User: The target is a CENP-V/GFA domain-containing protein: MESIKNGSCLCKEVHYQLEGDFDCFYLCHCSYCQKDTGSAHSANLFSSNSRLKWTKGESYVRTFTLPSTRHVKSFCSKCGSALPSIQNNGELLVIPAGSLDTPITIKPNAHLFTDSRADWDNKLEALDSFTGLPS

The starting design is a 69-residue minibinder: SEEEIQREARVILKELYAYMQQRLAEVRAAGASGKEVEETRQAYIRQFRLLWMHFIGTGEEFEEWLRQQ

This is the structural model for those sequences.
Amino acid sequence: MESIKNGSCLCKEVHYQLEGDFDCFYLCHCSYCQKDTGSAHSANLFSSNSRLKWTKGESYVRTFTLPSTRHVKSFCSKCGSALPSIQNNGELLVIPAGSLDTPITIKPNAHLFTDSRADWDNKLEALDSFTGLPS
Amino acid sequence: SEEEIQREARVILKELYAYMQQRLAEVRAAGASGKEVEETRQAYIRQFRLLWMHFIGTGEEFEEWLRQQ
């Protein structure tokens, strides 16, 4: 009934599996997300009814909570890349979109906290585009 | 600050709630059954609860907030 989704960290030492469906997908531009990602925004999927299973490398998973905030980051201790986190006493699963290997079939619902957007994060579609570069 | 994020998140949720009410009226006007409208409403409420739990507080606090809307 419920779909199966797979994901991994950058170095591939951590693998996970999700059983269930995503409820929504948001792009958050707040300052914590900018600092966390080193980029314009986070891209997270949210689920209330999915089960997370670490299929490889669970011992490398680390979780950081920024003191005095609700900001949580789970990541691979070997490569630093973001991984799913369980929040709000198990009621919320937050999945970094970039950690998924299975295609994501829903589109982002909205941008959040756009008043906090970095100055360079405007009109990005107007920039020149190239299909690829040699390594 | 965390306090500013929570305040902004509450504003966002109020805007989303109003958007939901507008969307439900459109769905009803398009001929959806009462059951279909309620299912649509619950899908929106589920999303709002997750945003609340991510930015603001507990699911129980969300249910209290929801009752006040």

Where do they meet?

Reply: The binder's second helix lies across target strands bearing Asp23, Tyr26, Phe46 and Leu92. Its first helix reaches the target's Tyr32 and the loops carrying Arg70 and Phe113. All structures and binding changes here come from a prediction model and its scoring of each interface, not from measurement.

User: What happens with binder substitutions Glu2 to Gln, Glu8 to Ser, Arg46 to Ala and Ile56 to Val?

Reply: This mutant scores below the start, which remains the template, meaning the best design so far. It cannot be placed reliably, so its contacts are unknown. Alanine cannot keep Arg46's salt bridge to target Asp23, one possible cause.

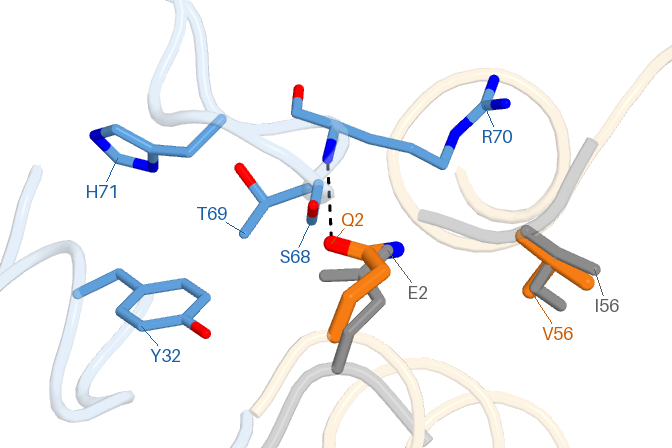
Glu2 to Gln and Ile56 to Val near target Thr69 and Arg70, with old side chains gray, new ones orange and target residues blue. Only one of the repeated predictions is pictured each time, with dashes for its possible hydrogen bonds; the text follows the consensus of the predictions, so the two can differ.

User: And Thr58 to Val?

Reply: Predicted affinity increases, and Val58 enters the template. Either residue at this loop position only grazes target Asn88, so the contacts leave the gain unexplained.

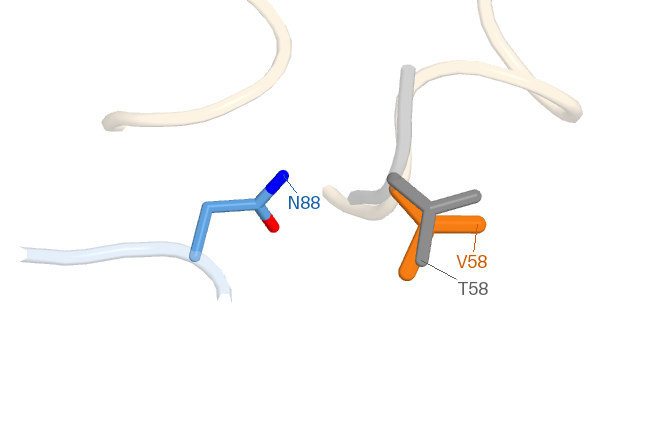
Thr58 to Val beside target Asn88.

User: What about Ser1 to Pro, Ile5 to Met, Gln47 to Met and Phe55 to Ile?

Reply: The modelled interaction gets much weaker, with no dependable pose. In the template, Gln47 hydrogen-bonds to target Tyr26, and Phe55 rests against target Cys28, Leu112 and Phe113. Losing the amide or the aromatic ring could matter, but neither is tested alone.

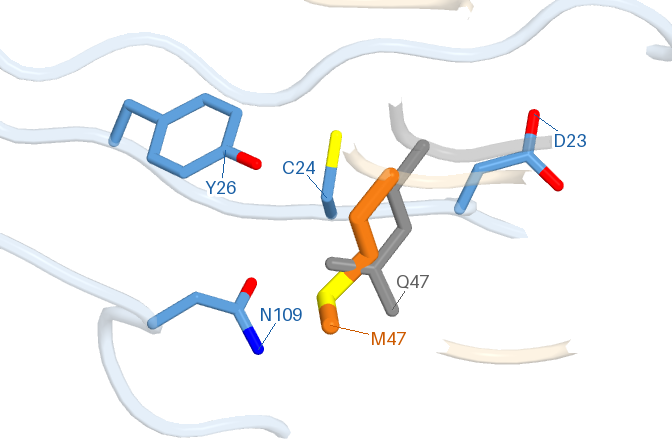
Gln47 to Met near target Cys24 and Tyr26.

User: Leu50 to Ser, with Val58 back to Thr?

Reply: This pair is superior by the score and is carried forward. In the second helix, Leu50 lies against target Asp23, Phe46, Ser47, Ser48 and Leu92. Serine keeps the Phe46 contact and hydrogen-bonds to Asp23. Only Ser50 now differs from the start, suggesting that a small polar group suits this spot beside a carboxylate better than a hydrocarbon does.

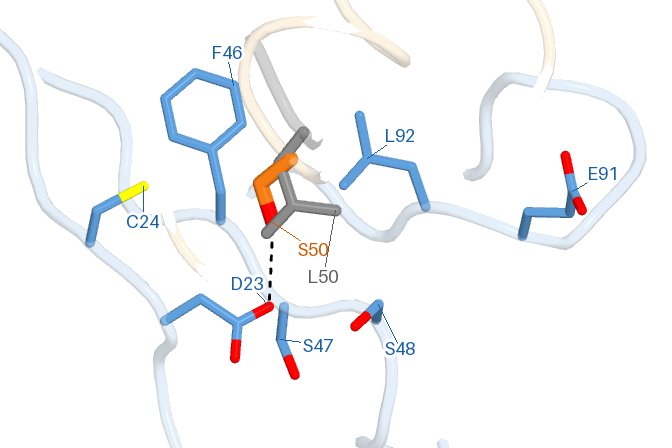
Leu50 to Ser among target Asp23, Phe46 and Leu92.

User: How do Ser1 to Asn, Ile5 to Met, Ile12 to Val and Ala25 to Gln fare?

Reply: They score about level with the template, which stays. Met5 adds target Cys30 to its neighbours, while the shorter Val12 loses target Leu112, possibly an even trade. Position 1 hardly reaches the target, and position 25 has no lasting contact.

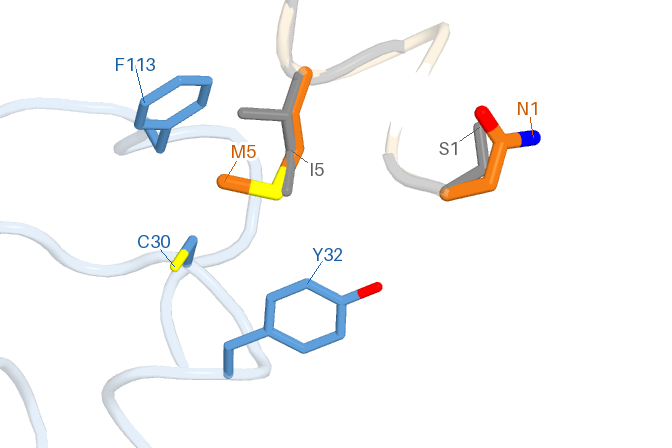
Ile5 to Met and Ser1 to Asn near target Cys30, Tyr32 and Phe113.

User: Glu8 to Arg with Ser50 to Asp?

Reply: Predicted affinity is essentially unchanged, so neither is kept. Arg8 gains a salt bridge to target Asp115 and a hydrogen bond to target Ser116. Asp50 hydrogen-bonds to target Ser48 but puts its negative charge near target Asp23, and that repulsion may offset the gains.

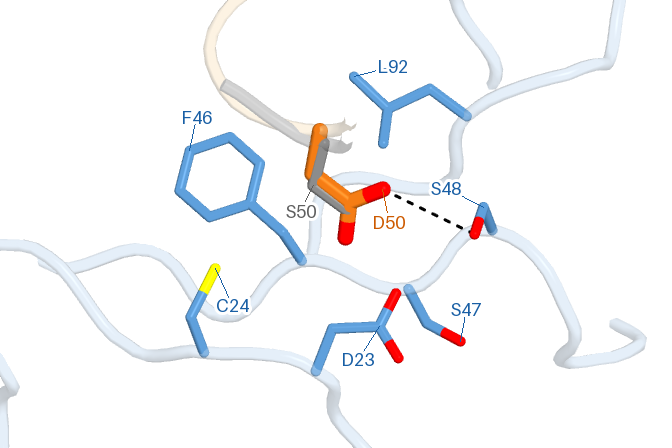
Ser50 to Asp near target Asp23, Phe46 and Ser48.

User: What of Glu8 to Leu and His54 to Asp?

Reply: The mutant scores far below the template, and its placement is uncertain. Glu8 normally touches target Phe113, while His54 sits against target Phe46 and hydrogen-bonds to target Gln87 and Arg70. A short, charged aspartate plausibly suits that partly hydrophobic site poorly, though Leu8 may contribute.

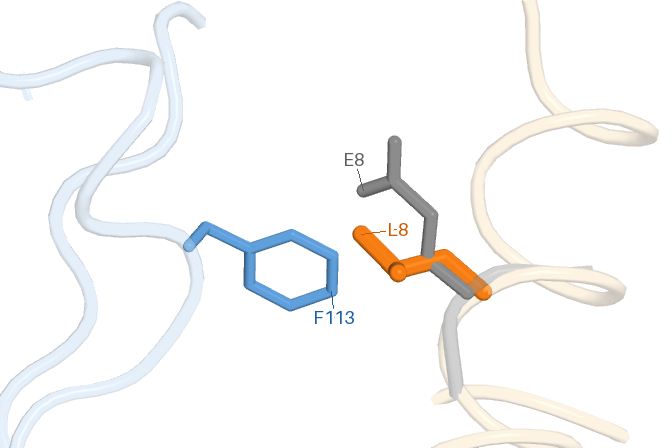
Glu8 to Leu beside target Phe113, with the mutant laid onto the template's pose.

User: Ile5 to Met, Glu8 to Gln, Tyr19 to Gln and Glu60 to Lys?

Reply: The modelled interaction gets stronger, and all four join the template. The longer, flexible Met5 reaches target Cys30 while retaining Tyr32 and Phe113. Gln8 stays against target Phe113, and positions 19 and 60 make no stable contact. Met5 also appears in an earlier neutral mutant, so it cannot take the credit alone.

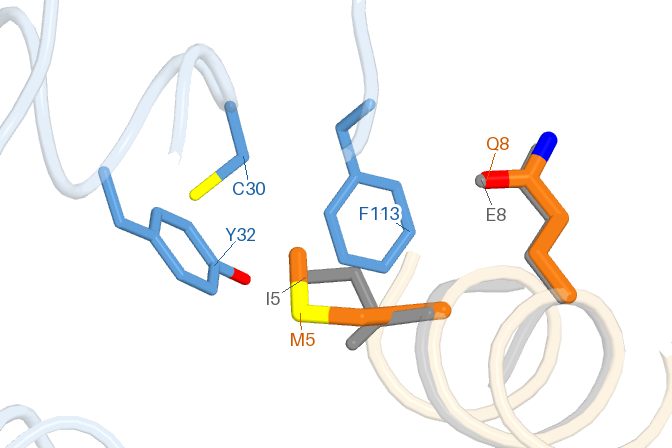
Ile5 to Met and Glu8 to Gln with target Cys30, Tyr32 and Phe113.

User: How about Glu2 to Asn and Gln47 to Trp?

Reply: Predicted affinity decreases sharply. Asn2 still touches target Arg70 but loses the hydrogen bond to its backbone and the contact with target Thr69. Trp47 keeps glutamine's partners and adds target Asn109, yet binder Ser50 comes off target Phe46. Shorter reach at position 2 or extra bulk at 47 could be responsible.

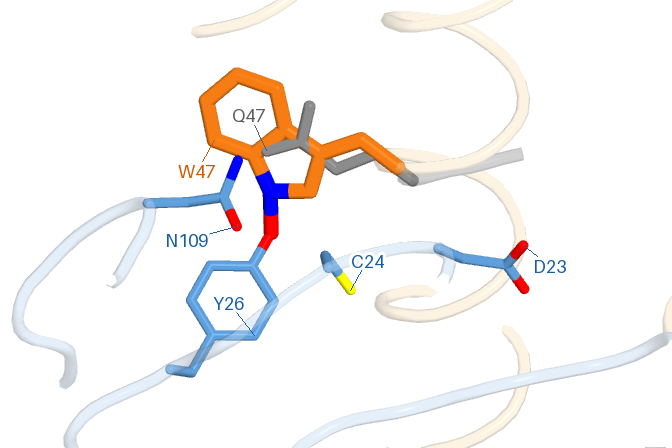
Gln47 to Trp near target Cys24, Tyr26 and Asn109.

User: Glu2 to Ala, Gln47 to Arg, Ser50 to Gly and Ile56 to Leu?

Reply: By the score, this mutant is far inferior. Ala2 gives up the hydrogen bond to target Arg70, Arg47 leaves target Cys24 and Tyr26 for Asn109, and Gly50 has no hydroxyl for target Asp23. Position 56 remains peripheral. Together, the lost polar contacts probably explain the drop.

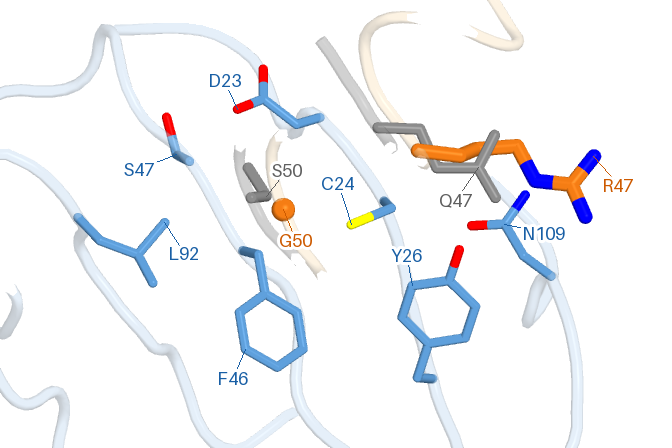
Gln47 to Arg and Ser50 to Gly near target Asp23, Tyr26 and Asn109.

User: What follows from Glu2 to Asp, Met5 to Val, His54 to Lys and Ile56 to Ala?

Reply: The modelled interaction gets weaker. Asp2 and Lys54 keep most of their predecessors' partners, and Ala56 still just brushes target Arg70. Val5, however, loses target Cys30 and Tyr32 and scarcely reaches Phe113, while binder Gln47 stops packing against target Tyr26. Thinner packing is a plausible cause.

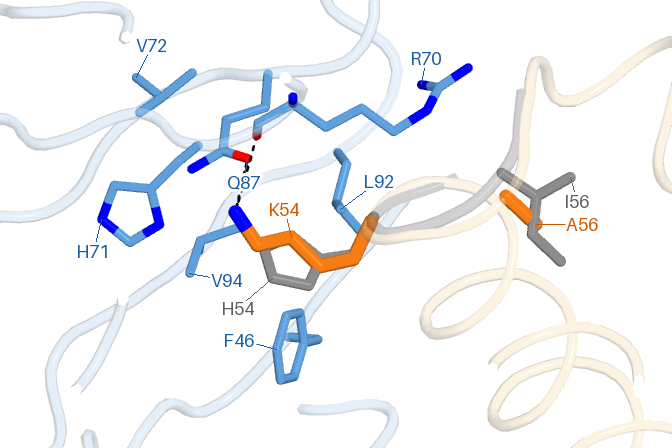
His54 to Lys and Ile56 to Ala near target Phe46, Arg70 and Gln87.

User: And Gly59 to Tyr?

Reply: The score hardly moves, so glycine stays. At the start of the third helix, either residue only skims target Asn88 and Glu91. A new hydrogen bond between binder Arg49 and target Ser48 brings no evident benefit.

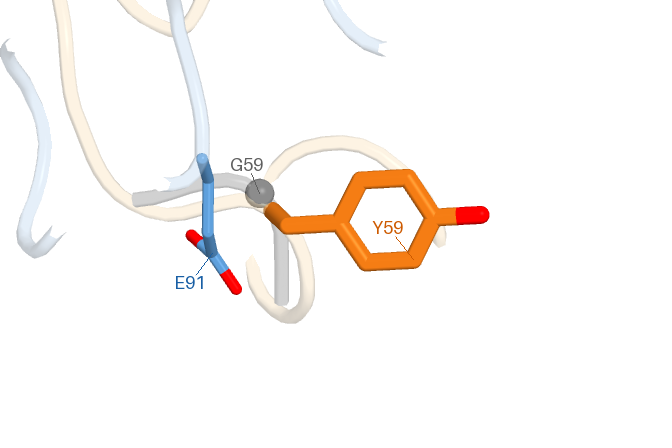
Gly59 to Tyr beside target Glu91.

User: Ser1 to Asn, Ala9 to Met, Ile12 to Val and Phe48 to Met?

Reply: This mutant scores above the template and replaces it. Ala9 has no steady partner, whereas Met9 extends from the first helix onto target Leu112 and Phe113. The other three make little or no contact, and binder Phe55 gains a backbone hydrogen bond to target Arg70. Covering the hydrophobic patch is a likely explanation, although Met9 is not tested alone.

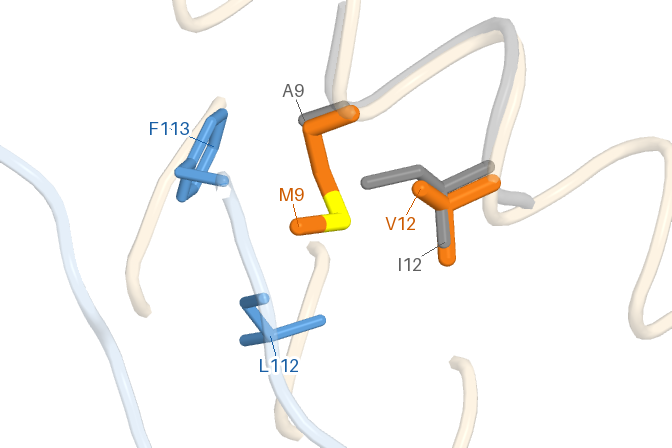
Ala9 to Met and Ile12 to Val near target Leu112 and Phe113.

User: What about Met5 to Ala, Phe55 to Leu, Ile56 to Met and Gly59 to Ala?

Reply: Predicted affinity decreases. Ala5 loses target Cys30 and Tyr32, and both Leu55 and binder Met9 lose target Leu112. Ala59 lacks glycine's backbone hydrogen bond to target Glu91, while Met56 stays marginal. Reduced hydrophobic coverage may be part of the cost.

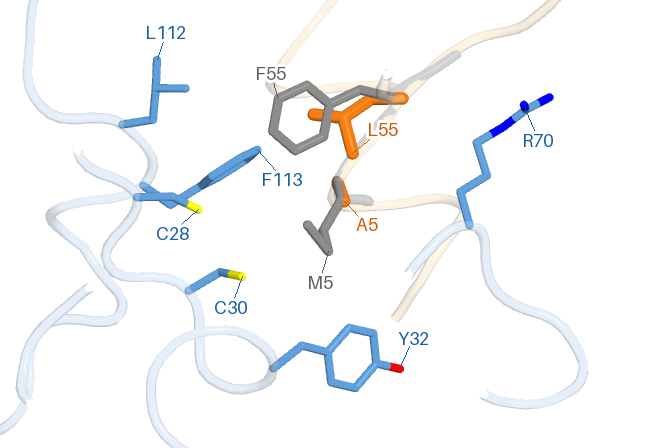
Phe55 to Leu and Met5 to Ala near target Tyr32, Leu112 and Phe113.

User: Glu2 to Gln with Met53 to Leu?

Reply: The modelled interaction is about as strong as before, and the template stands. Gln2 preserves the hydrogen bond to target Arg70's backbone, which needs no charge. Leu53 keeps methionine's backbone hydrogen bonds and its packing against target Asn88, Glu91 and Leu92.

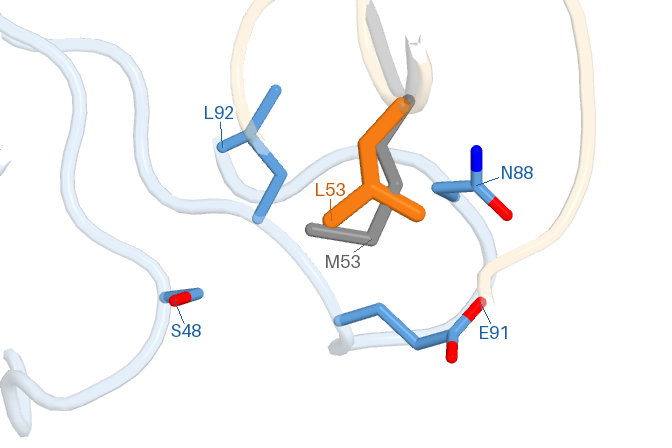
Met53 to Leu among target Asn88, Glu91 and Leu92.

User: And Ser50 to Tyr?

Reply: It scores far below the template. Tyrosine hydrogen-bonds to target Asp23 and Ser48 and touches more of the target than serine does. However, binder Arg46 loses its packing against target Asp23, as does Gln47 against target Cys24 and Tyr26. The large ring seems to displace its neighbours, so more contacts at one position need not improve the whole interface.

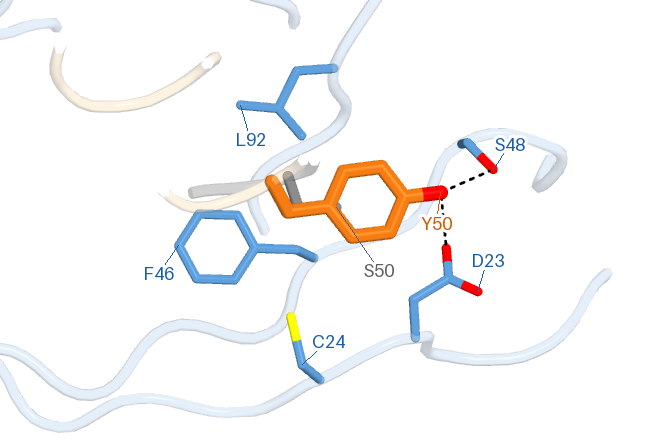
Ser50 to Tyr near target Asp23, Phe46 and Ser48.

User: Which design is best overall?

Reply: The template carrying Asn1, Met5, Gln8, Met9, Val12, Gln19, Met48, Ser50 and Lys60 scores far above the start, with a confidently predicted interface: NEEEMQRQMRVVLKELYAQMQQRLAEVRAAGASGKEVEETRQAYIRQMRSLWMHFIGTGKEFEEWLRQQ

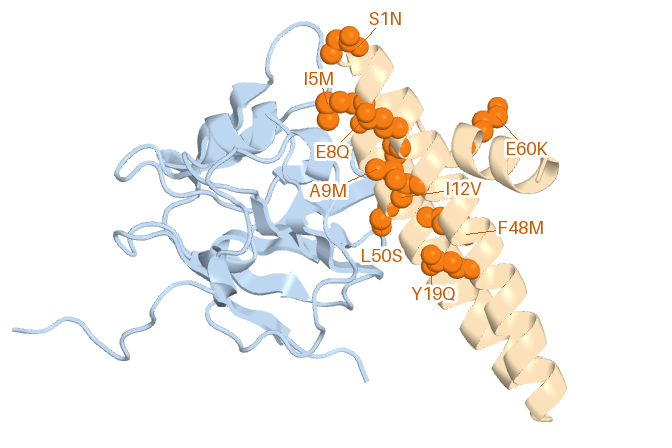
The final complex, with the target pale blue, the binder pale orange and side chains that differ from the start as orange spheres.

User: What does this target want from a binder?

Reply: The predictions favor a small polar side chain at binder position 50, where serine hydrogen-bonds to target Asp23 and outscores leucine and tyrosine. Other preferences are less certain because they rest on combined substitutions.

Large hydrophobic residues, binder Met5, Met9 and Phe55, cover the patch around target Phe113. Polar contacts surround it: binder Glu2 or Gln2 to the backbone of target Arg70, Arg46 to target Asp23, Gln47 to target Tyr26, and His54 to target Gln87. Binder Leu51 rests on target Tyr26, and either methionine or leucine serves at 53.

The predictions argue against bulk at 50 and, more tentatively, against tryptophan or arginine at 47, aspartate at 54, and shrinking the side chains at 2, 5 or 55.